# Nanobody substitutions against a DUF5611 domain-containing protein

The nanobody covers a surface of helices, strands and adjoining loops on a DUF5611 domain-containing protein from Methanomicrobiales. Hydrophobic side chains mingle there with hydroxyl groups and charges of both signs. Every structure and binding outcome here comes from computational prediction, and none from an experiment.

Target sequence: MQEYPIKRGLTKDLETRAVSELKNCFGVAPEKTGKGYRIAFGALKRLDVIIGAGGKTVTIDTESDLSATDVVIIDTNKRFRKFLDAVTGFSTKERVKRAKSAAEG

Starting nanobody: QVQLVESGGGLVQAGGSLRLSCAASGSDIYDQSVGWYRQAPGKQRELVAAIFVFGSTNYADSVKGRFTISRDNAKNTVYLQMNSLKPGDTAVYYCNLRDYSSTTPKDYWGQGTQVTVSS

This is the structural model for those sequences.
């Protein structure tokens, strides 16, 4: 389970954007859960997307398909990273940099 | 070039604890699969614990509840906290990074660190 900050200016419509980007990136309609939204796709048996208070964060919780082939994992990872980029407003590179900076202070 | 350096192994009595570290360079661990494998003499290398590319963790049944994998993104380091150690945990422990950023995944391995659990 990992929490991702949302870029300032993108917090207002986080929930709507998360739902639309799950459809856009994975091609599946999310199921609404008590805590957020859920899909299954490719190497992800479960991807839960939980909307944080005030739209300031999104929490991702996953269960991986351990039997998935490398081809499926690579495709799923590309879609997953595209989803995170679109929802958070930060690229994968920016998220890594921000995570390292946050841990240092 | 990717390098993985393990540390923290040693000799410990049964019931004891050790913390293994794997310092990575040449690649970020944040968005990759990282994990610990072990190999005892005469046995195949086996998965101990992993953090998958999507963030979920997996543990071998034999270590569930006793071992914990974690990572420190600031130090680019993966840890394995090993509690309630048993003689059957004696092995060389290897750090692995599996890079899914290209069309063909690549495995990188450390040189290994010896863990010996005496009865």
């Amino acid at each position: 389970m990992q929490e991702y900050p949302i870029k300032r200016g993108l917090t207002k419509d986080l929930e709507t954007r998360a739902v639309s980007e799950l459809k856009n990136c994975f091609g599946v309609a999310p199921e609404k859960t008590g805590k957020g939204y859920r899909i299954a796709f490719g190497a992800l048996k479960r991807l839960d997307v939980i909307i944080g208070a005030g739209g300031k964060t999104v929490t991702i919780d996953t269960e991986s398909d351990l039997s998935a082939t490398d081809v499926v994992i690579i495709d799923t990872n590309k879609r997953f990273r595209k989803f995170l980029d679109a929802v958070t407003g930060f690229s994968t590179k920016e998220r890594v940099k921000r995570a390292k900076s946050a841990a240092e202070g | 070039q990717v390098q993985l350096v393990e540390s923290g192994g040693g000799l410990v009595q049964a019931g004891g604890s050790l913390r293994l570290s794997c310092a990575a360079s040449g690649s970020d661990i944040y968005d990759q699969s990282v994990g610990w494998y072990r190999q005892a003499p005469g046995k195949q290398r086996e998965l101990v614990a992993a953090i998958f590319v999507f963030g979920s963790t997996n543990y071998a049944d034999s270590v569930k509840g006793r071992f914990t994998i974690s990572r420190d993104n600031a130090k680019n380091t993966v840890y394995l906290q090993m509690n309630s150690l048993k003689p059957g945990d004696t092995a060389v422990y290897y750090c692995n990074l599996r890079d899914y950023s290209s069309t063909t995944p690549k495995d990188y391995w450390g040189q290994g660190t010896q863990v010996t659990v005496s009865s």

Numbering is sequential along each chain, without an antibody scheme. Substitutions are always in the binder, and each design is built on and compared with the running best, initially the starting nanobody.

## Design 1: V53N

V53, in CDR2, hydrogen-bonds through its backbone to target R81. With asparagine there, the modelled interface deteriorates. N53 loses that bond and only grazes target I73 and N77, while binder F54 loses target A43. The polar side chain may shift the loop.

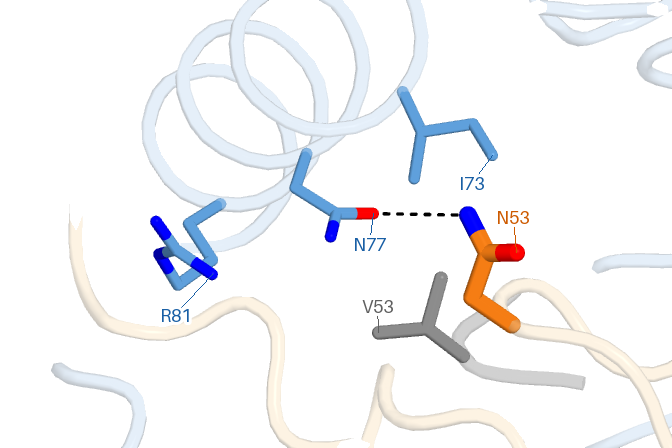
V53N near target I73, N77 and R81, with the old side chain gray, the new one orange and target residues blue. Only one of the repeated predictions is pictured each time, with dashes for its possible hydrogen bonds; some don't hold up in repeat predictions, and the text doesn't count them.

## Design 2: F52M

F52, also in CDR2, rests against target S64 and L66. Methionine is predicted to be tolerated, with no real gain. It keeps the same partners, suggesting that this patch does not need an aromatic ring. F52 stays.

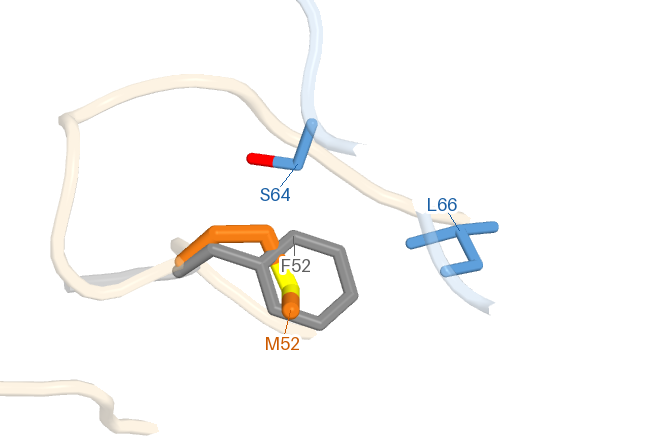
F52M beside target S64 and L66.

## Design 3: V53Y, S56H, T103I

V53 makes its backbone bond to target R81, S56 hydrogen-bonds to target T62 and S64, and T103 in CDR3 brushes target I74. This design is a far poorer predicted binder, with no reliable pose. Two bulkier side chains may crowd CDR2, but the substitutions cannot be judged separately.

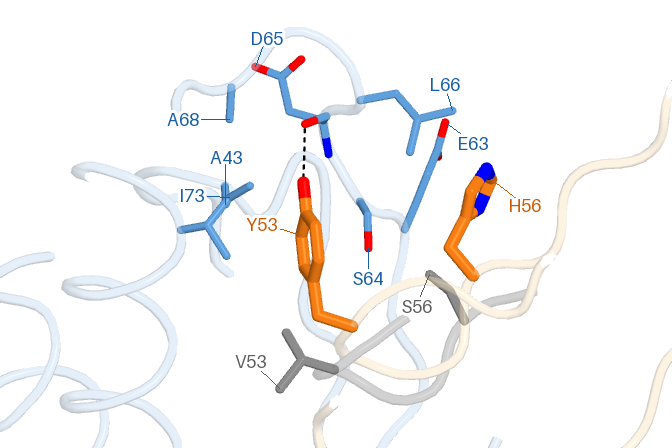
V53Y and S56H with target residues including E63, S64, L66 and I73.

## Design 4: D31Q, F54I

D31, in CDR1, lies against target R81 and T92. F54 sits in a pocket of target A43, L44, T62, T76, N77 and F80, and its backbone hydrogen-bonds to T62. Predicted affinity falls sharply, and the binder cannot be placed with confidence. Isoleucine may underfill the pocket, though D31Q could contribute.

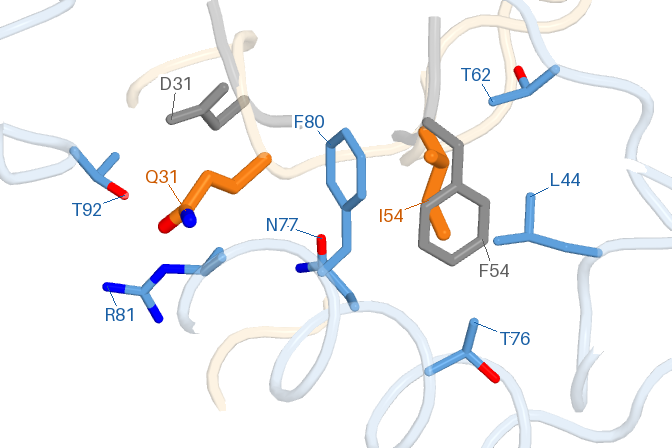
F54I and D31Q with target L44, T62, F80, R81 and T92.

## Design 5: F54Y, Y100W

F54 occupies the pocket, and Y100 in CDR3 leans on target I73. The pair is predicted to be highly damaging, leaving the pose uncertain. The pocket may have no room for a hydroxyl, or tryptophan may be too large at 100.

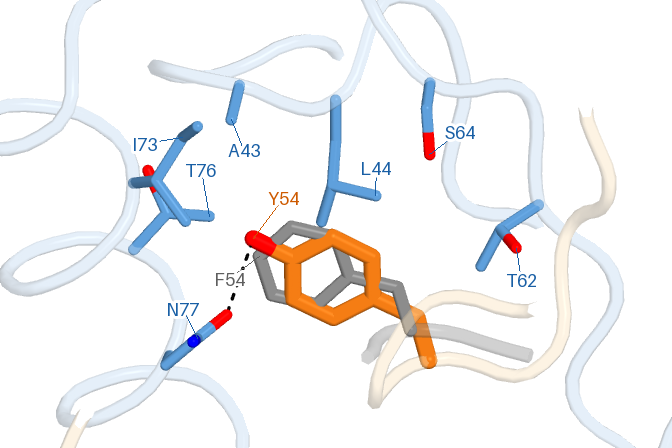
F54Y among target A43, L44, T62, T76 and N77.

## Design 6: P105A

P105, in CDR3, contacts target D70 and I74. The modelled interface improves with alanine. A105 keeps only D70, while binder Y30 gains target Y4. The local contacts do not explain the gain, though removing proline's constraint may let the loop settle. This becomes the running best.

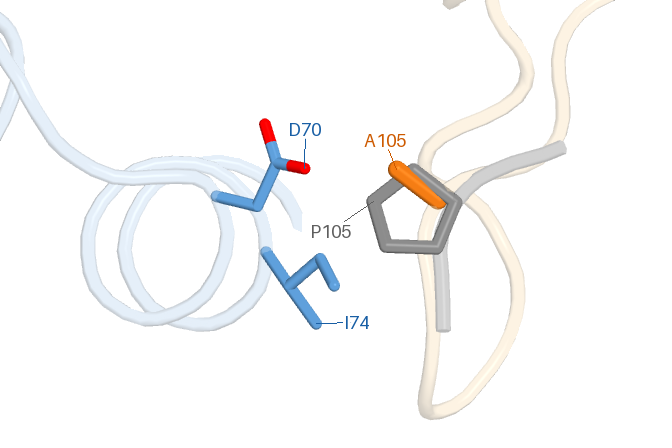
P105A near target D70 and I74.

## Design 7: F52Y, F54A

F52 lies on target S64 and L66, and F54 fills the neighbouring pocket. The result is far inferior by the score, and no dependable pose emerges. Alanine would leave the pocket largely empty, a likely cause, although F52Y is not tested alone.

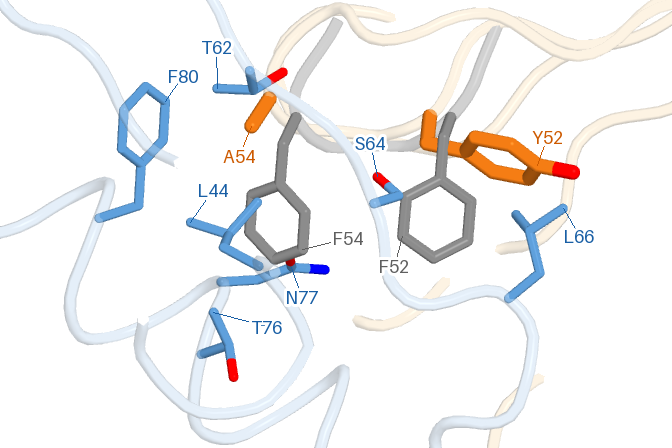
F54A and F52Y with target L44, T62, S64, L66 and F80.

## Design 8: F54T

Only F54 changes, exchanging the ring that reaches from target A43 to F80 for a small polar side chain. Predicted affinity falls steeply. T54 still touches target L44, T62 and F80 and hydrogen-bonds to T62, but loses A43, T76 and N77. Binder S56 also loses its backbone bond to T62. Threonine's hydrogen bond apparently cannot replace the ring's broad packing.

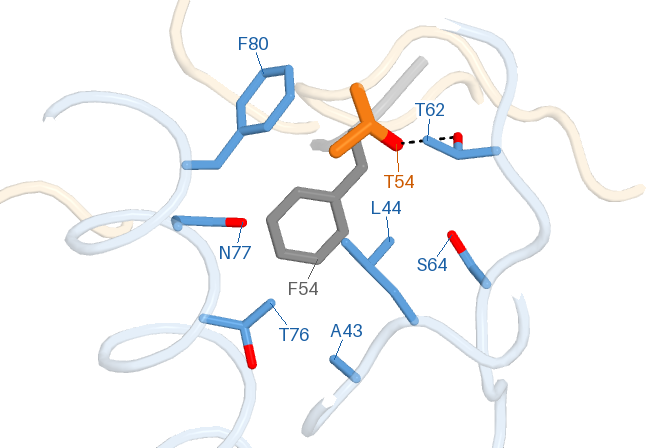
F54T among target A43, L44, T62, T76, N77 and F80.

## Design 9: S56D, S102G

S56 hydrogen-bonds to target T62 through its backbone and also to S64, while S102 in CDR3 skims target I74. Together the substitutions give a much better predicted binder.

D56 keeps those bonds, adds hydrogen bonds to T62 and the backbone of S64, and lies along target T62, E63 and S64. G102 still skims I74. Binder framework residue A74 gains target A103, while binder Y30 gives up contacts with target Y4, T92 and R95. A carboxylate suits the strand's hydroxyl and backbone donors, making S56D the likelier cause, though it is not isolated. Both substitutions are carried forward.

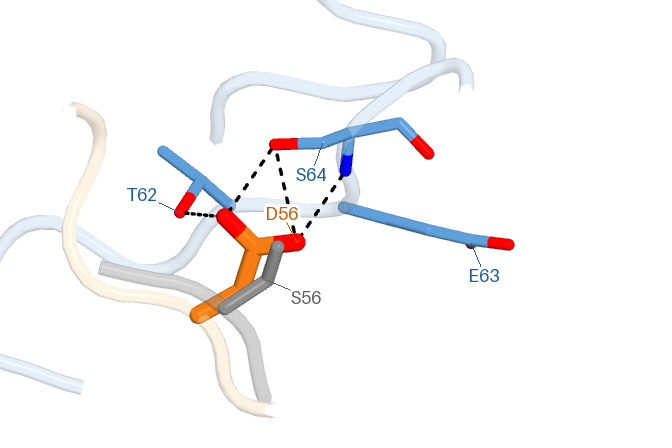
S56D against target T62, E63 and S64.

## Design 10: Y30K, D31Y, N58I

Y30 rests on target R95 and V96, D31 now forms a salt bridge with R95, and N58 in CDR2 lightly touches target L66. The modelled interface deteriorates badly. K30 makes only glancing contacts, although Y31 meets target R81, T92 and V96 and hydrogen-bonds to R95, and I58 settles on L66. Trading a ring for a positive charge beside R95 is a plausible cause, among others.

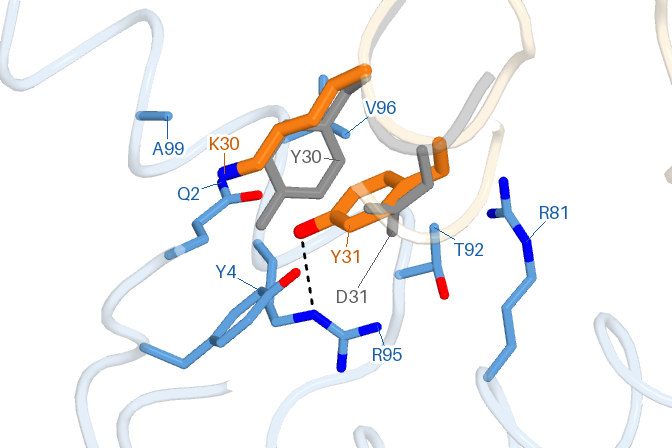
D31Y and Y30K with target Q2, R81, T92, R95 and V96.

## Design 11: D31G

Glycine removes the side chain with which D31 pairs with target R95. Predicted affinity is essentially unchanged. G31 only brushes target R81, but binder Y30 regains target T92 and a hydrogen bond to R95, which may compensate. The running best keeps D31.

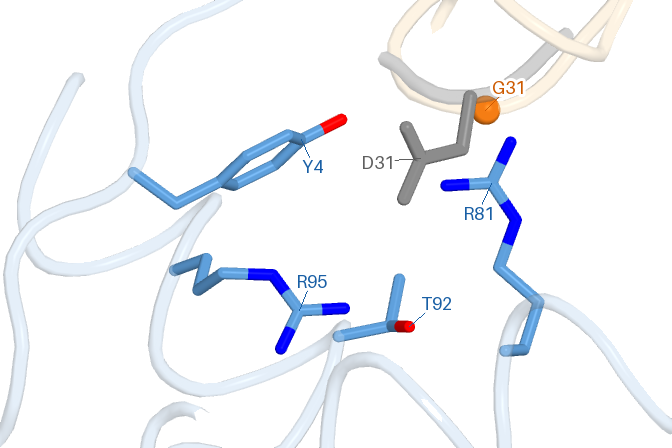
D31G near target Y4, R81, T92 and R95.

## Design 12: F54V

Valine, smaller but still hydrophobic, replaces F54 in the pocket around target L44 and F80. It is predicted to be severely damaging. V54 reaches only target I60, T62 and F80, and binder D56 loses its backbone bond to T62 and its packing against S64. Hydrophobicity alone seems insufficient, and the ring may also hold the loop against the strand.

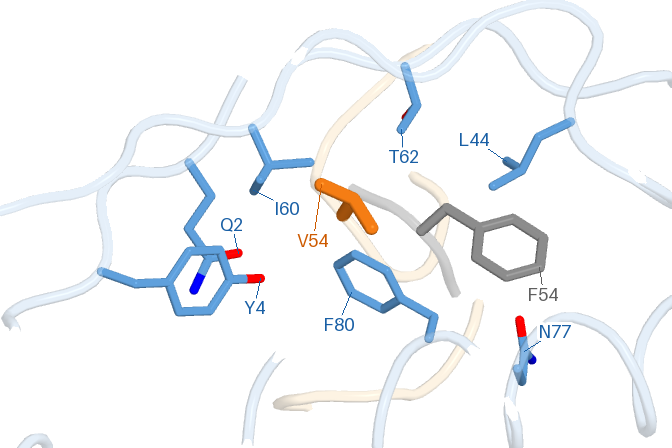
F54V among target L44, I60, T62, N77 and F80.

## Design 13: D31G, Q32K, F52L

D31 has its salt bridge to target R95, Q32 has no lasting target contact, and F52 lies on target S64 and L66. This combination is superior by the score and becomes the running best.

Neither G31 nor K32 steadily touches the target, and L52 only grazes its partners. Elsewhere, binder Y30 gains target A99 and binder Y100 gains target D70, so the benefit may come from a small reseating of the binder. D31G alone made little difference, which points to the other substitutions or the combination.

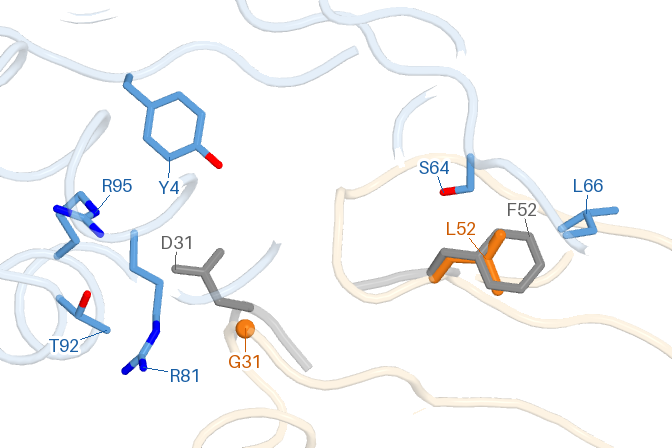
D31G and F52L with target S64, L66, R81, T92 and R95.

## Design 14: F54V, R98N

F54 fills its pocket, and R98 in CDR3 forms a salt bridge with target D70. The design is a much poorer predicted binder. V54 retains just target T62 and F80, and N98 makes no stable contact. F54V was already very costly alone, so the salt bridge's worth remains unknown.

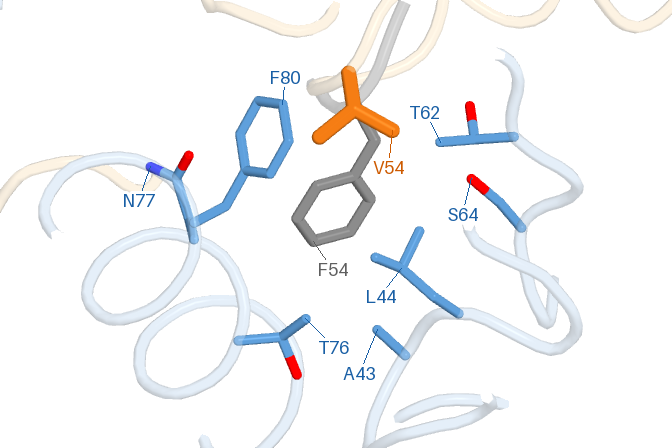
F54V with target A43, L44, T62, T76, N77 and F80.

## Design 15: T103P

T103 has only a fleeting contact with target I74. With proline, the modelled interface holds about level. P103 is just as peripheral, which probably explains the tolerance, and it is not adopted.

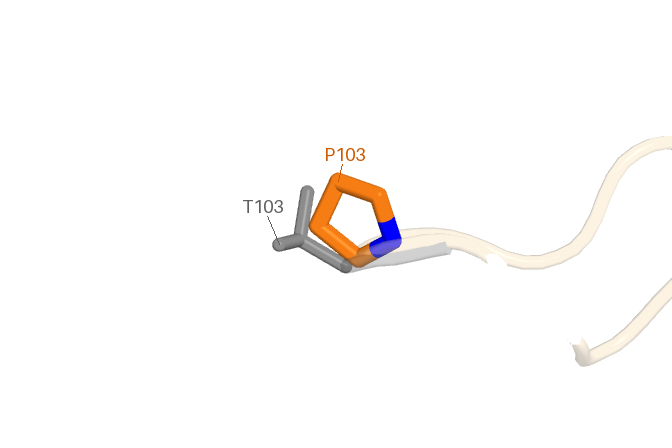
T103P, with no target residue close enough to be drawn.

## Design 16: L52D, F54L, N58L

L52 grazes target S64 and L66, F54 occupies the pocket, and N58 now rests on L66. Predicted affinity falls a long way, and the binder has no trustworthy placement. Leucine may fit the ring's space poorly, and a charge beside hydrophobic L66 could add to the loss.

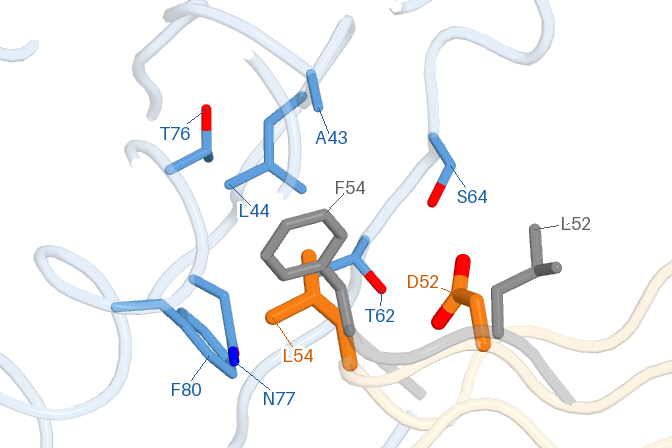
F54L and L52D laid onto the earlier design's pose, with target L44, T62, S64 and F80.

## Design 17: D56N, N58I, Y100E

D56 hydrogen-bonds to target T62 and S64, N58 contacts target L66, and Y100 spans target D70, I73 and I74. The design is inferior by the score. N56 keeps a bond to S64 but loses those to T62 and the S64 backbone, and I58 stays on L66. E100 keeps I73 and gains a backbone bond to target N77, but loses D70 and I74. Thinner hydrogen bonding and a negative charge near D70 could each contribute.

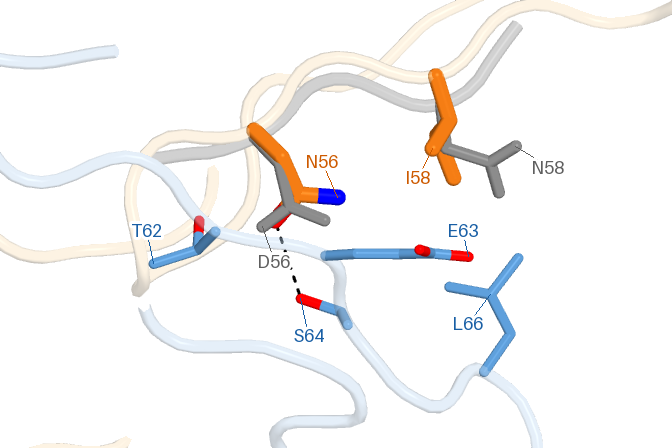
D56N and N58I with target T62, E63, S64 and L66.

## What the target wants from a binder

Design 13 is the best overall, carrying D31G, Q32K, F52L, S56D, S102G and P105A. It is a far better predicted binder than the start, and its interface is modelled with confidence.

Final nanobody: QVQLVESGGGLVQAGGSLRLSCAASGSDIYGKSVGWYRQAPGKQRELVAAILVFGDTNYADSVKGRFTISRDNAKNTVYLQMNSLKPGDTAVYYCNLRDYSGTTAKDYWGQGTQVTVSS

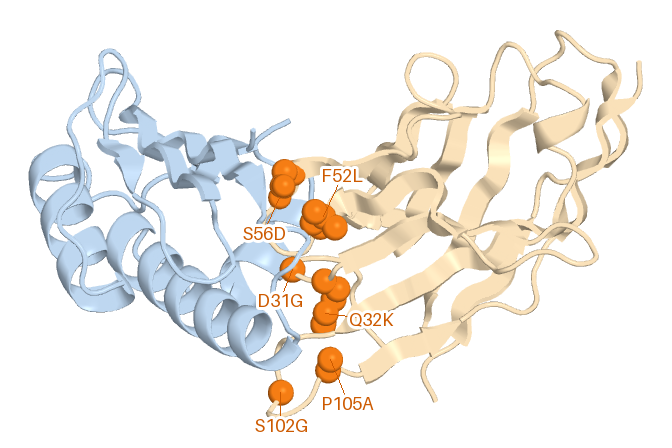
The final complex, with the target pale blue, the binder pale orange and side chains that differ from the start as orange spheres.

Above all, the predictions favor phenylalanine at binder position 54, in the pocket of target A43, L44, T62, T76, N77 and F80. Threonine and valine are each very costly alone, and every combination that replaces F54 fares far worse, even one with tyrosine. Beside it, aspartate at 56 appears to suit the hydrogen-bond donors of target T62 and S64, and valine is preferred to asparagine at 53.

Around this core, the best model places binder Y30 on target R95, V96 and A99, and binder Y100 on target D70, I73 and I74. Salt bridges join binder D28 to target K100 and binder R98 to target D70. These rings and charges look worth keeping, though none is tested alone. Alanine is favored over proline at 105, while 31, 52 and 103 accept some variation.

The predictions argue against shrinking F54 and, less firmly, against crowding CDR2 or placing like charges beside target R95 and D70.